Variants of a minibinder against a TonB-like protein

The target is a TonB-like protein from Flavobacteriaceae.

Target sequence: MTKIFILLLLFSNLAISQVDSEIKYFKDKYGKTEVESGPYMLEIKKINDSVTNHTFSKTKKGQKIWSKSYLGKQPYGLWTRYDKKGNIESTRDYNFTLKYGEFIPENAIRYWELGTATQSDPNNEKIQQHIIKHFRYPEIAVENGTEGRVTVQFTIDENGKVDNLSITEGADILLDTECFAIMNSLKQLEPYKKNGQSVVVYKTIPITFRLK

Starting binder sequence: MTLEDLEELFKRLIEILESGKFDFSDYAPEFKIFLLKAIQNSDQSEEEKEKLKKFVREQMEKVEKIIKENEQ

Here is the predicted structure of the unmutated complex.
Amino acid sequence: MTKIFILLLLFSNLAISQVDSEIKYFKDKYGKTEVESGPYMLEIKKINDSVTNHTFSKTKKGQKIWSKSYLGKQPYGLWTRYDKKGNIESTRDYNFTLKYGEFIPENAIRYWELGTATQSDPNNEKIQQHIIKHFRYPEIAVENGTEGRVTVQFTIDENGKVDNLSITEGADILLDTECFAIMNSLKQLEPYKKNGQSVVVYKTIPITFRLK
Amino acid sequence: MTLEDLEELFKRLIEILESGKFDFSDYAPEFKIFLLKAIQNSDQSEEEKEKLKKFVREQMEKVEKIIKENEQ
């Protein structure tokens, strides 16, 4: 029993050590200057054939700076950034499946069909503020010189729930993913009414990525 | 909506526009109009509304200048 138990532990340790984990060191906190040894460390851990996890940390004490997963080159899972105390400072959620095309329920109408367009739509300014707050140009897209305009469509239901999110006009998978992430994090808006009854409204919003 | 809220919003917007990585031109004409209307429709005093609208106009002048500079 003891010899078999030790052998199983050794195989378990060998399997763990053969889990593909690549370590790189950097001079700077942005991970731009790779060195053979330095104050910042990137661990790239292969979770499976398609998914990798990247953890960026300070080398000496292992204090995490950020953790990011990828499905191939595409952002995946919950991206996390940490503060100096090791607490979660912010997150960005990529736990979704990209949808392309139109997914408009038959009962959905356009805003201008409400017949009360004498007032500004308070949701438009909320949507634009949300885009401003969460806009992110993917680093790989910047490196590749990738630009484009992505058009996102969604509904606001009778309770103000944002749903039926889709990309009606894509540009590039990386840009499309960021637009989807931005709008997917917008869960609730003000419901619309027509003749005193709550209605489902759909909207189409462009987001444009440019490099200057 | 408070002055602090608008200051944070415009600080962020100016930051991303100065990086040259965001094309706000699709939004800029309507954003100013919608934001001014949202302030006007708020339940704040008329004095406070005018203060906030003045701030928005001043910030939008800066934004529009940056947009023009990025087009070159």

All structures and binding effects described here are computed, not measured.

The first mutant is Leu13Met+Gly20Glu. Binder Leu13, in helix 1, rests on target Ile132, and loop residue Gly20 shares a backbone hydrogen bond with target Lys212. The predicted effect on binding, judged against the starting design, is a large reduction, and neither change is kept. The mutant cannot be placed reliably on the target. The loop may need the backbone freedom of glycine, but either change could be responsible.

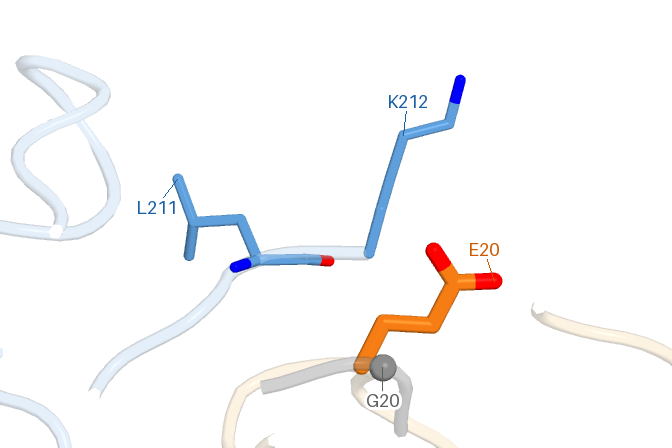
Gly20Glu near target Leu211 and Lys212, with the old residue in gray, the new one in orange and target residues in blue. Only one of the repeated predictions is pictured each time, with dashes for its possible hydrogen bonds; a bond that most other predictions lack is treated as absent in the text.

Asp26Glu lengthens a binder loop residue that forms a salt bridge with target Arg149. Set against the starting design, this variant is predicted to be an equivalent binder, and it is not kept. Glutamate makes the same salt bridge, and binder Leu9 gains a contact with target Lys133. Either acid appears able to reach the arginine.

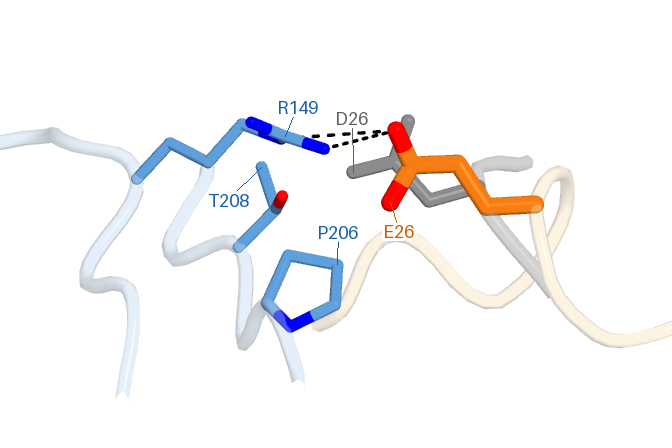
Asp26Glu with target Arg149, Pro206 and Thr208.

In Leu9Phe+Asp23Ala, the original helix 1 leucine lies against target Gln129 and Ile132, while the loop aspartate pairs its backbone with target Thr208 and its charge with Arg210. Scoring suggests far poorer binding, so the starting design stays. No dependable bound structure emerges. A crowded ring and a lost salt bridge are both plausible causes.

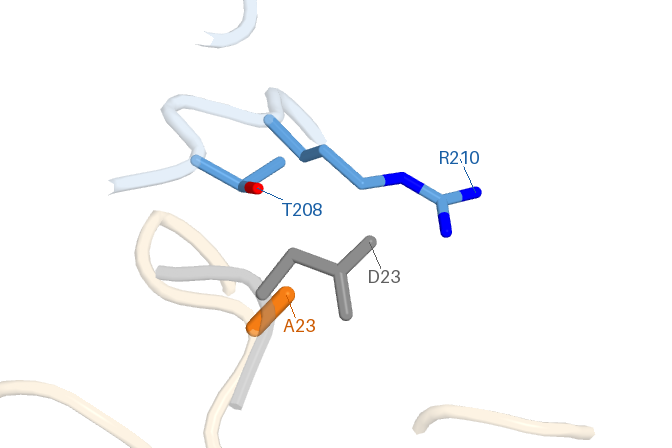
Asp23Ala beside target Thr208 and Arg210.

Phe34Ser removes a ring in binder helix 2 that touches target Ser120 and Glu125. Introduced into the binder, it gives an improved predicted affinity, and this becomes the best design so far. Ser34 hydrogen-bonds to target Asn124 and still touches Glu125. Binder Ile16 now reaches target Phe135, and binder Ala38 reaches target Glu125. A small hydroxyl side chain probably suits this polar patch and lets the helices settle closer.

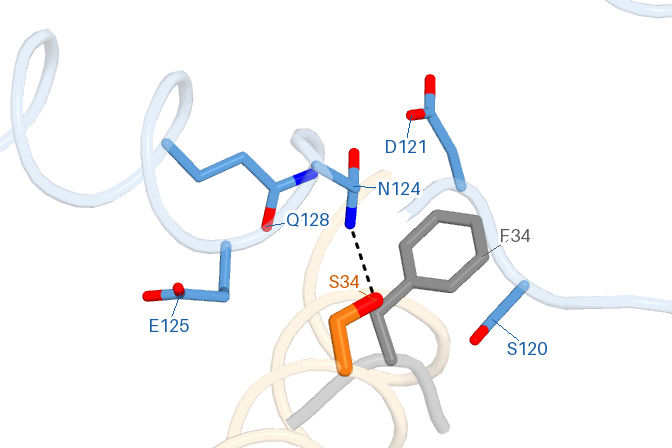
Phe34Ser among target Ser120, Asn124 and Glu125.

Asp23Lys reverses the charge of the binder loop residue lying along target Thr208 and Arg210. Computed affinity stands below that of the best design so far, and the change is dropped. Lysine keeps the backbone bond and the packing, though the hydrogen bond to target Asn124 passes from binder Ser34 to Glu30, and binder Phe31 leaves target Gln129. Repulsion from target Arg210 is a likely cost.

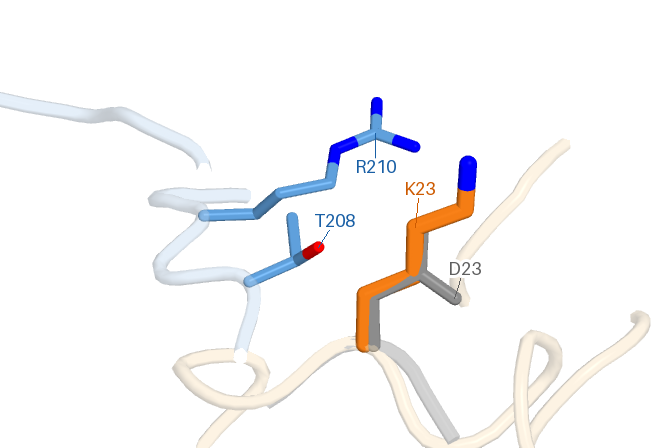
Asp23Lys beside target Thr208 and Arg210.

Glu69Trp alters a binder helix 3 residue that only grazes target Lys212. Its predicted effect on binding, judged against the best design so far, is neutral, and Glu69 stays. Trp69 hydrogen-bonds to that lysine through its backbone, so the large ring seems to find nothing useful to do.

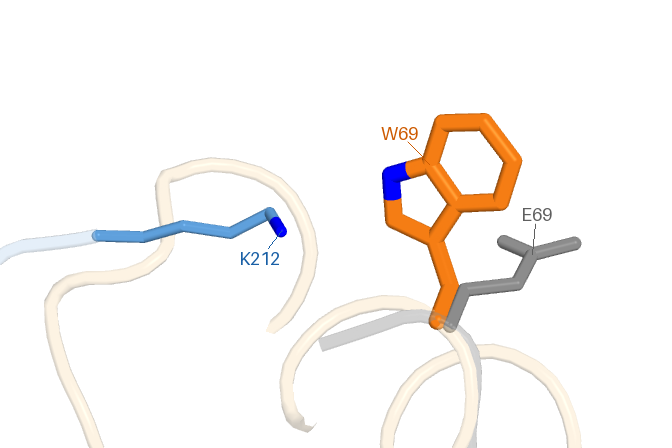
Glu69Trp next to target Lys212.

Next is Asp26Glu+Lys37Ala+Glu71Asn. In the current binder, Asp26 has no persistent target contact, while Lys37 in helix 2 and Glu71 in helix 3 just brush target Ser120 and Lys212, respectively. This variant is predicted to be a stronger binder than the best design so far, and all three changes are carried forward. Glu26 forms a salt bridge with target Arg149 and touches Pro206, Asn71 hydrogen-bonds to target Arg210, and Ala37 remains peripheral. The longer acid may help here, but it is neutral alone in the starting design, and the gain cannot be assigned to one change.

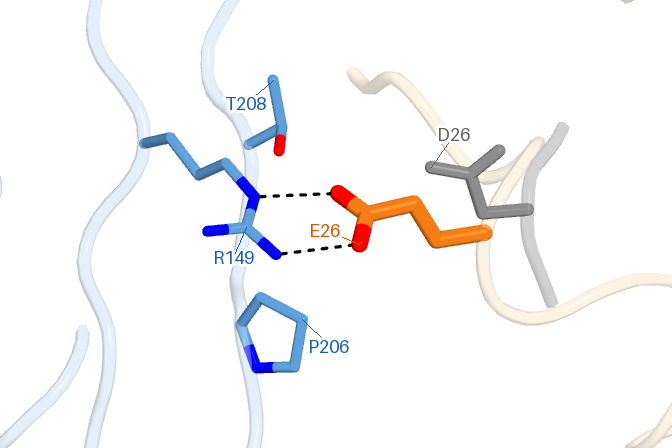
Asp26Glu facing target Arg149, Pro206 and Thr208.

Leu9Trp+Phe22Tyr enlarges binder Leu9, which sits on target Gln129 and Ile132, and binder loop residue Phe22, which sits on target Ile131 and Phe135. Scoring suggests much poorer binding, and the pair is discarded. With no trustworthy placement, the cause is uncertain. The indole may be too bulky, or the tyrosine hydroxyl may be unwelcome among nonpolar side chains.

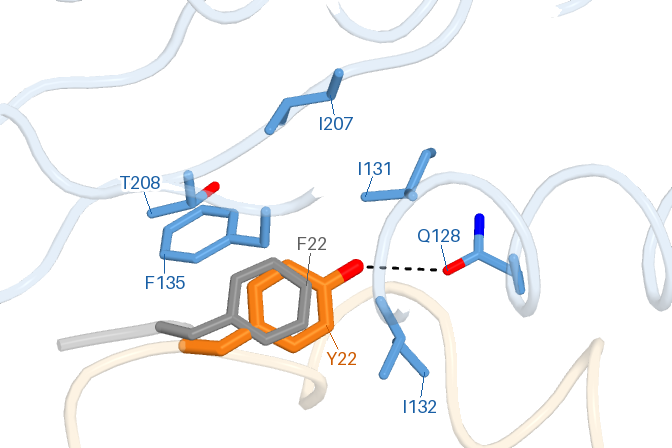
Phe22Tyr among target Ile131, Ile132, Phe135 and Ile207.

Lys21His changes a binder loop residue that leans on target Tyr137 and Leu211 and pairs with the backbone of Arg210. It gives a predicted affinity that is conserved, and Lys21 is retained. Histidine reproduces these contacts, which suggests that a full positive charge is not essential here.

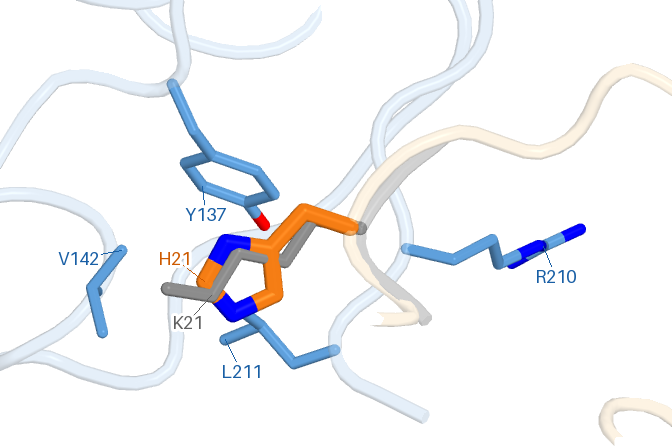
Lys21His with target Tyr137, Val142, Arg210 and Leu211.

Tyr27Trp+Glu30Asp falls in binder helix 2. Tyr27 touches target Gln128, Ile205 and Pro206 and hydrogen-bonds to the proline's backbone, while Glu30 touches target Asn124. Modelled affinity stands above that of the best design so far, and both changes are adopted. Trp27 keeps the hydrogen bond and reaches target Ile131, and Asp30 adds a hydrogen bond to target Asn124. Either gain might outweigh the contacts that binder Lys21 and Phe22 lose with target Leu211 and Ile131, respectively.

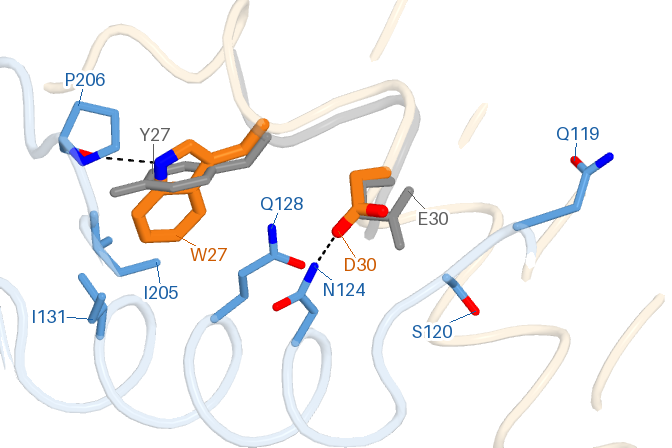
Tyr27Trp+Glu30Asp near target Asn124, Gln128, Ile131, Ile205 and Pro206.

Asp23Thr+Glu26Arg+Phe31Tyr replaces the binder acids paired with target Arg210 and Arg149, along with a helix 2 ring resting on target Gln128 and Ile132. The computed effect on binding is about neutral, and the best design so far is unchanged. The binder docks differently, however: Thr23 and Arg26 make no lasting contact, while Tyr31 meets target Leu98 and Tyr100 and hydrogen-bonds to the leucine's backbone. The result therefore says little about what the original site tolerates.

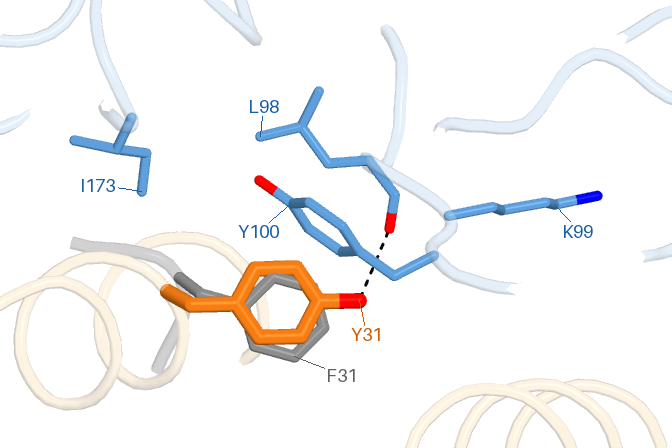
Phe31Tyr near target Leu98, Lys99, Tyr100 and Ile173, with the old binder laid onto the new pose.

Trp27Gln replaces the binder indole that touches target Gln128, Ile131 and Ile205 and bonds to the Pro206 backbone. Set against the best design so far, this variant is a stronger predicted binder, and it takes over. Gln27 preserves that bond and the Gln128 contact. Binder Phe22 regains target Ile131 and binder Phe24 reaches target Gln128. Binder Asp30 now bonds to target Asn124 through its backbone instead, and helix 3 loses its backbone bonds to target Lys212. A slimmer hydrogen-bond donor may leave neighboring rings more room to pack.

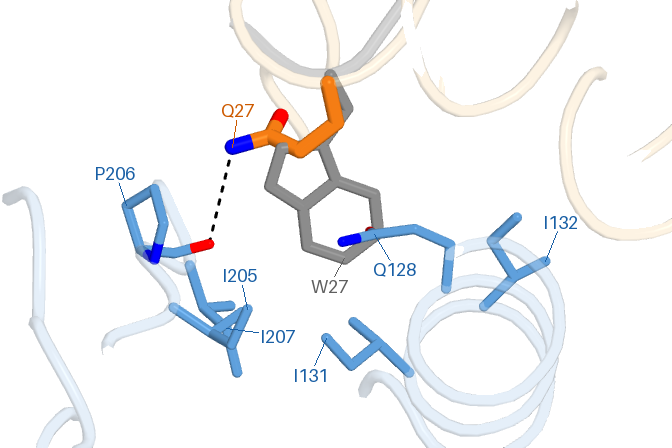
Trp27Gln among target Gln128, Ile131, Ile205 and Pro206.

Phe22Val shrinks the binder side chain nestled against target Ile131 and Phe135. Scoring suggests far poorer binding, so Phe22 stays. Valine reaches only Phe135, and binder Phe24 loses target Gln128. The short, branched side chain probably cannot cover the hydrophobic surface that the ring does.

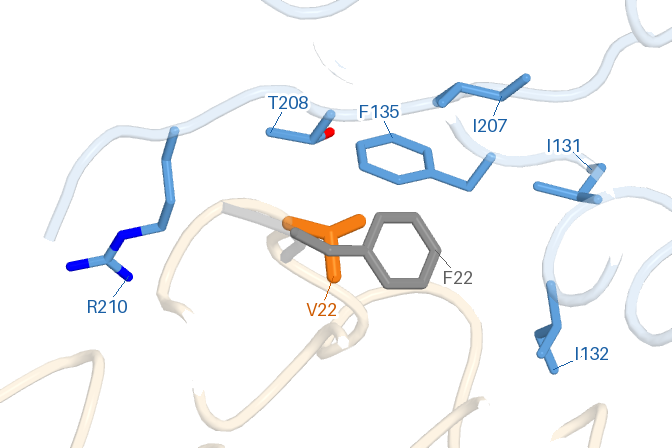
Phe22Val with target Ile131, Ile132, Phe135 and Ile207.

Leu9Phe+Glu26Phe puts rings where the binder touches target Gln129 and Ile132 and where it pairs with target Arg149. The predicted affinity is severely compromised, and the mutant is set aside. Phe9 keeps the leucine's partners, but Phe26 has no stable contact. Binder Arg12 and Phe22 also lose packing against target Ile132 and Ile131, respectively. The missing salt bridge and crowding at position 9 may both contribute.

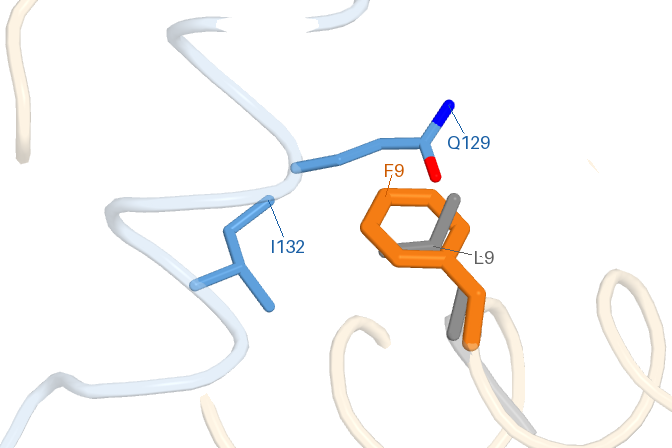
Leu9Phe against target Gln129 and Ile132.

Asn71Trp enlarges a binder residue that by now only skims target Arg210. Expected affinity stands level with that of the best design so far, and the change is not kept. Trp71 spreads over target Arg210, Leu211 and Lys212. Binder Lys21 gains target Leu211 but loses its backbone bond to Arg210, and binder Phe22 leaves target Ile131, so gains and losses may cancel.

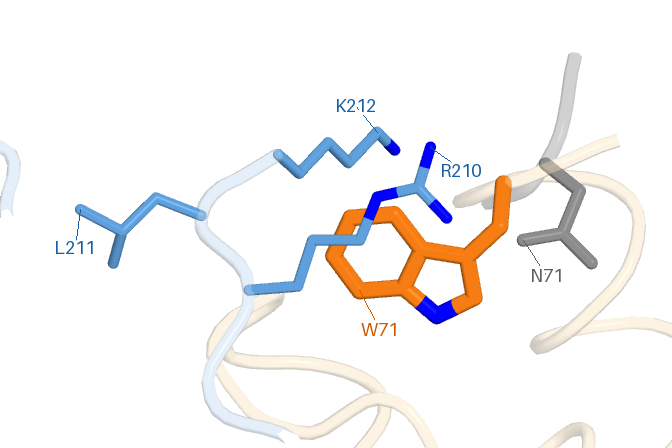
Asn71Trp alongside target Arg210, Leu211 and Lys212.

Arg12Gly+Asn71His changes the same peripheral asparagine together with binder Arg12, in helix 1, which lies on target Ile132 and hydrogen-bonds to the backbones of Ile132 and Phe135. The predicted effect on binding is a large reduction, and both changes are dropped. Gly12 holds no contact and binder Lys21 loses its backbone bond to target Arg210, although His71 bonds to that residue. Losing Arg12 seems the likelier cause, especially as glycine also weakens helices, but it is not tested alone.

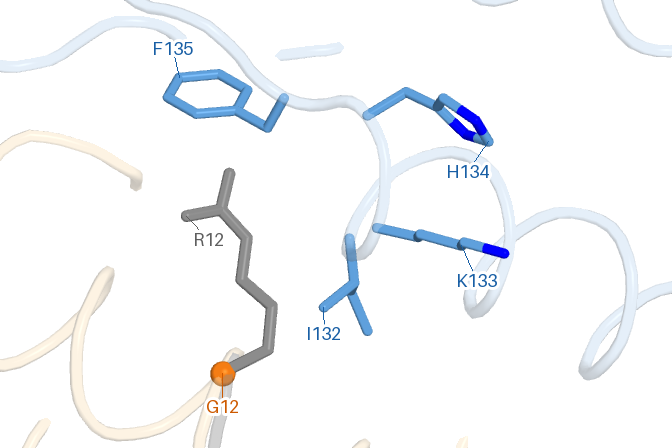
Arg12Gly near target Ile132, Lys133, His134 and Phe135.

In Leu13Asp+Phe22Met+Gln72Lys, the original leucine touches target Ile132, the phenylalanine touches target Ile131 and Phe135, and the terminal glutamine hardly reaches target Lys212. This variant is predicted to be a much weaker binder than the best design so far and is rejected. No convincing complex is obtained. Placing a charge against a hydrophobic surface and removing the ring are both plausible reasons.

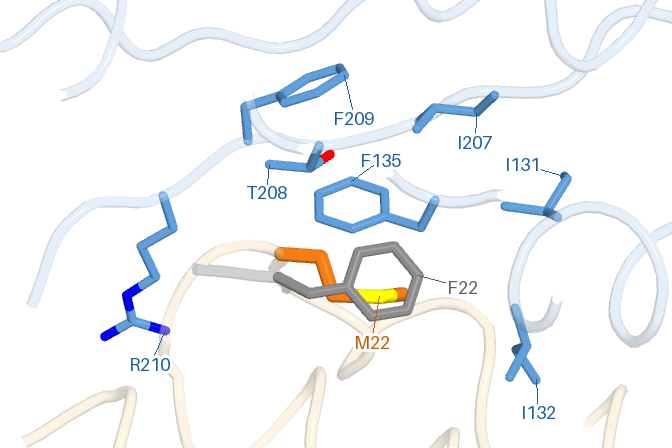
Phe22Met near target Ile131, Phe135 and Ile207, with the variant laid onto the earlier design's pose.

Phe22Leu+Phe31Asn+Asn70Ile replaces the binder ring on target Ile131 and Phe135, the ring on target Glu125, Gln128 and Ile132, and a helix 3 residue that grazes target Lys212. Scoring suggests far poorer binding, and none of the changes is kept. Leu22 retains only target Phe135, Asn31 retains only target Gln128, and Ile70 merely brushes target Arg210. Binder Phe24 also loses target Gln128. Reduced hydrophobic packing probably explains the loss, though each change's share is unknown.

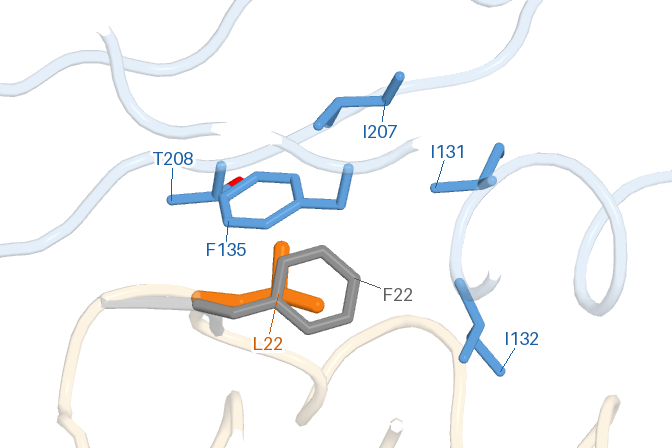
Phe22Leu among target Ile131, Ile132, Phe135 and Ile207.

The best design overall carries Asp26Glu+Tyr27Gln+Glu30Asp+Phe34Ser+Lys37Ala+Glu71Asn. It is predicted to bind far better than the start, with a confidently modelled interface.

Final binder sequence: MTLEDLEELFKRLIEILESGKFDFSEQAPDFKISLLAAIQNSDQSEEEKEKLKKFVREQMEKVEKIIKENNQ

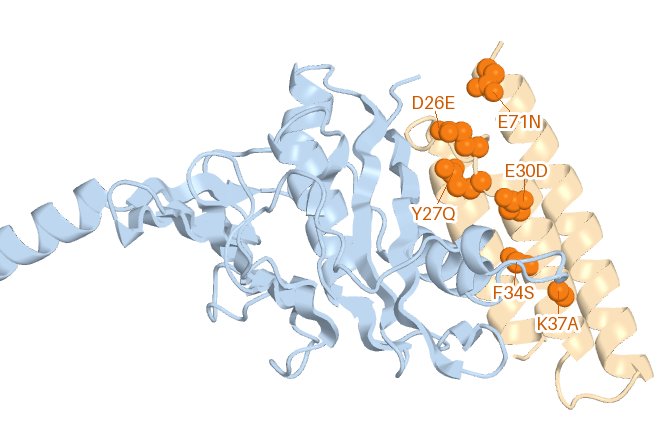
The whole final complex, with the target in pale blue, the binder in pale orange and side chains that differ from the start as orange spheres.

The predictions favor a binder that covers target Ile131, Ile132 and Phe135 with hydrophobic side chains, here Leu9, Leu13, Ile16, Phe22, Phe24 and Phe31. The case for Phe22 is clearest, since every mutant replacing it fares far worse, including valine alone. Around this core, they favor binder Arg12 bonding to the target backbone, and backbone pairing of binder residues 20, 21 and 23 with target Lys212, Arg210 and Thr208. Acids at binder positions 23 and 26 complement target Arg210 and Arg149. Glutamine is preferred to tryptophan at binder position 27, and serine to phenylalanine at position 34, beside target Asn124 and Glu125.

The predictions disfavor lysine at binder position 23. From combined changes only, they also caution against rings at position 9, a charge at 13, and giving up Arg12, Gly20 or the ring at 31. Adding tryptophan at binder position 69 or 71 brings no predicted gain in binding.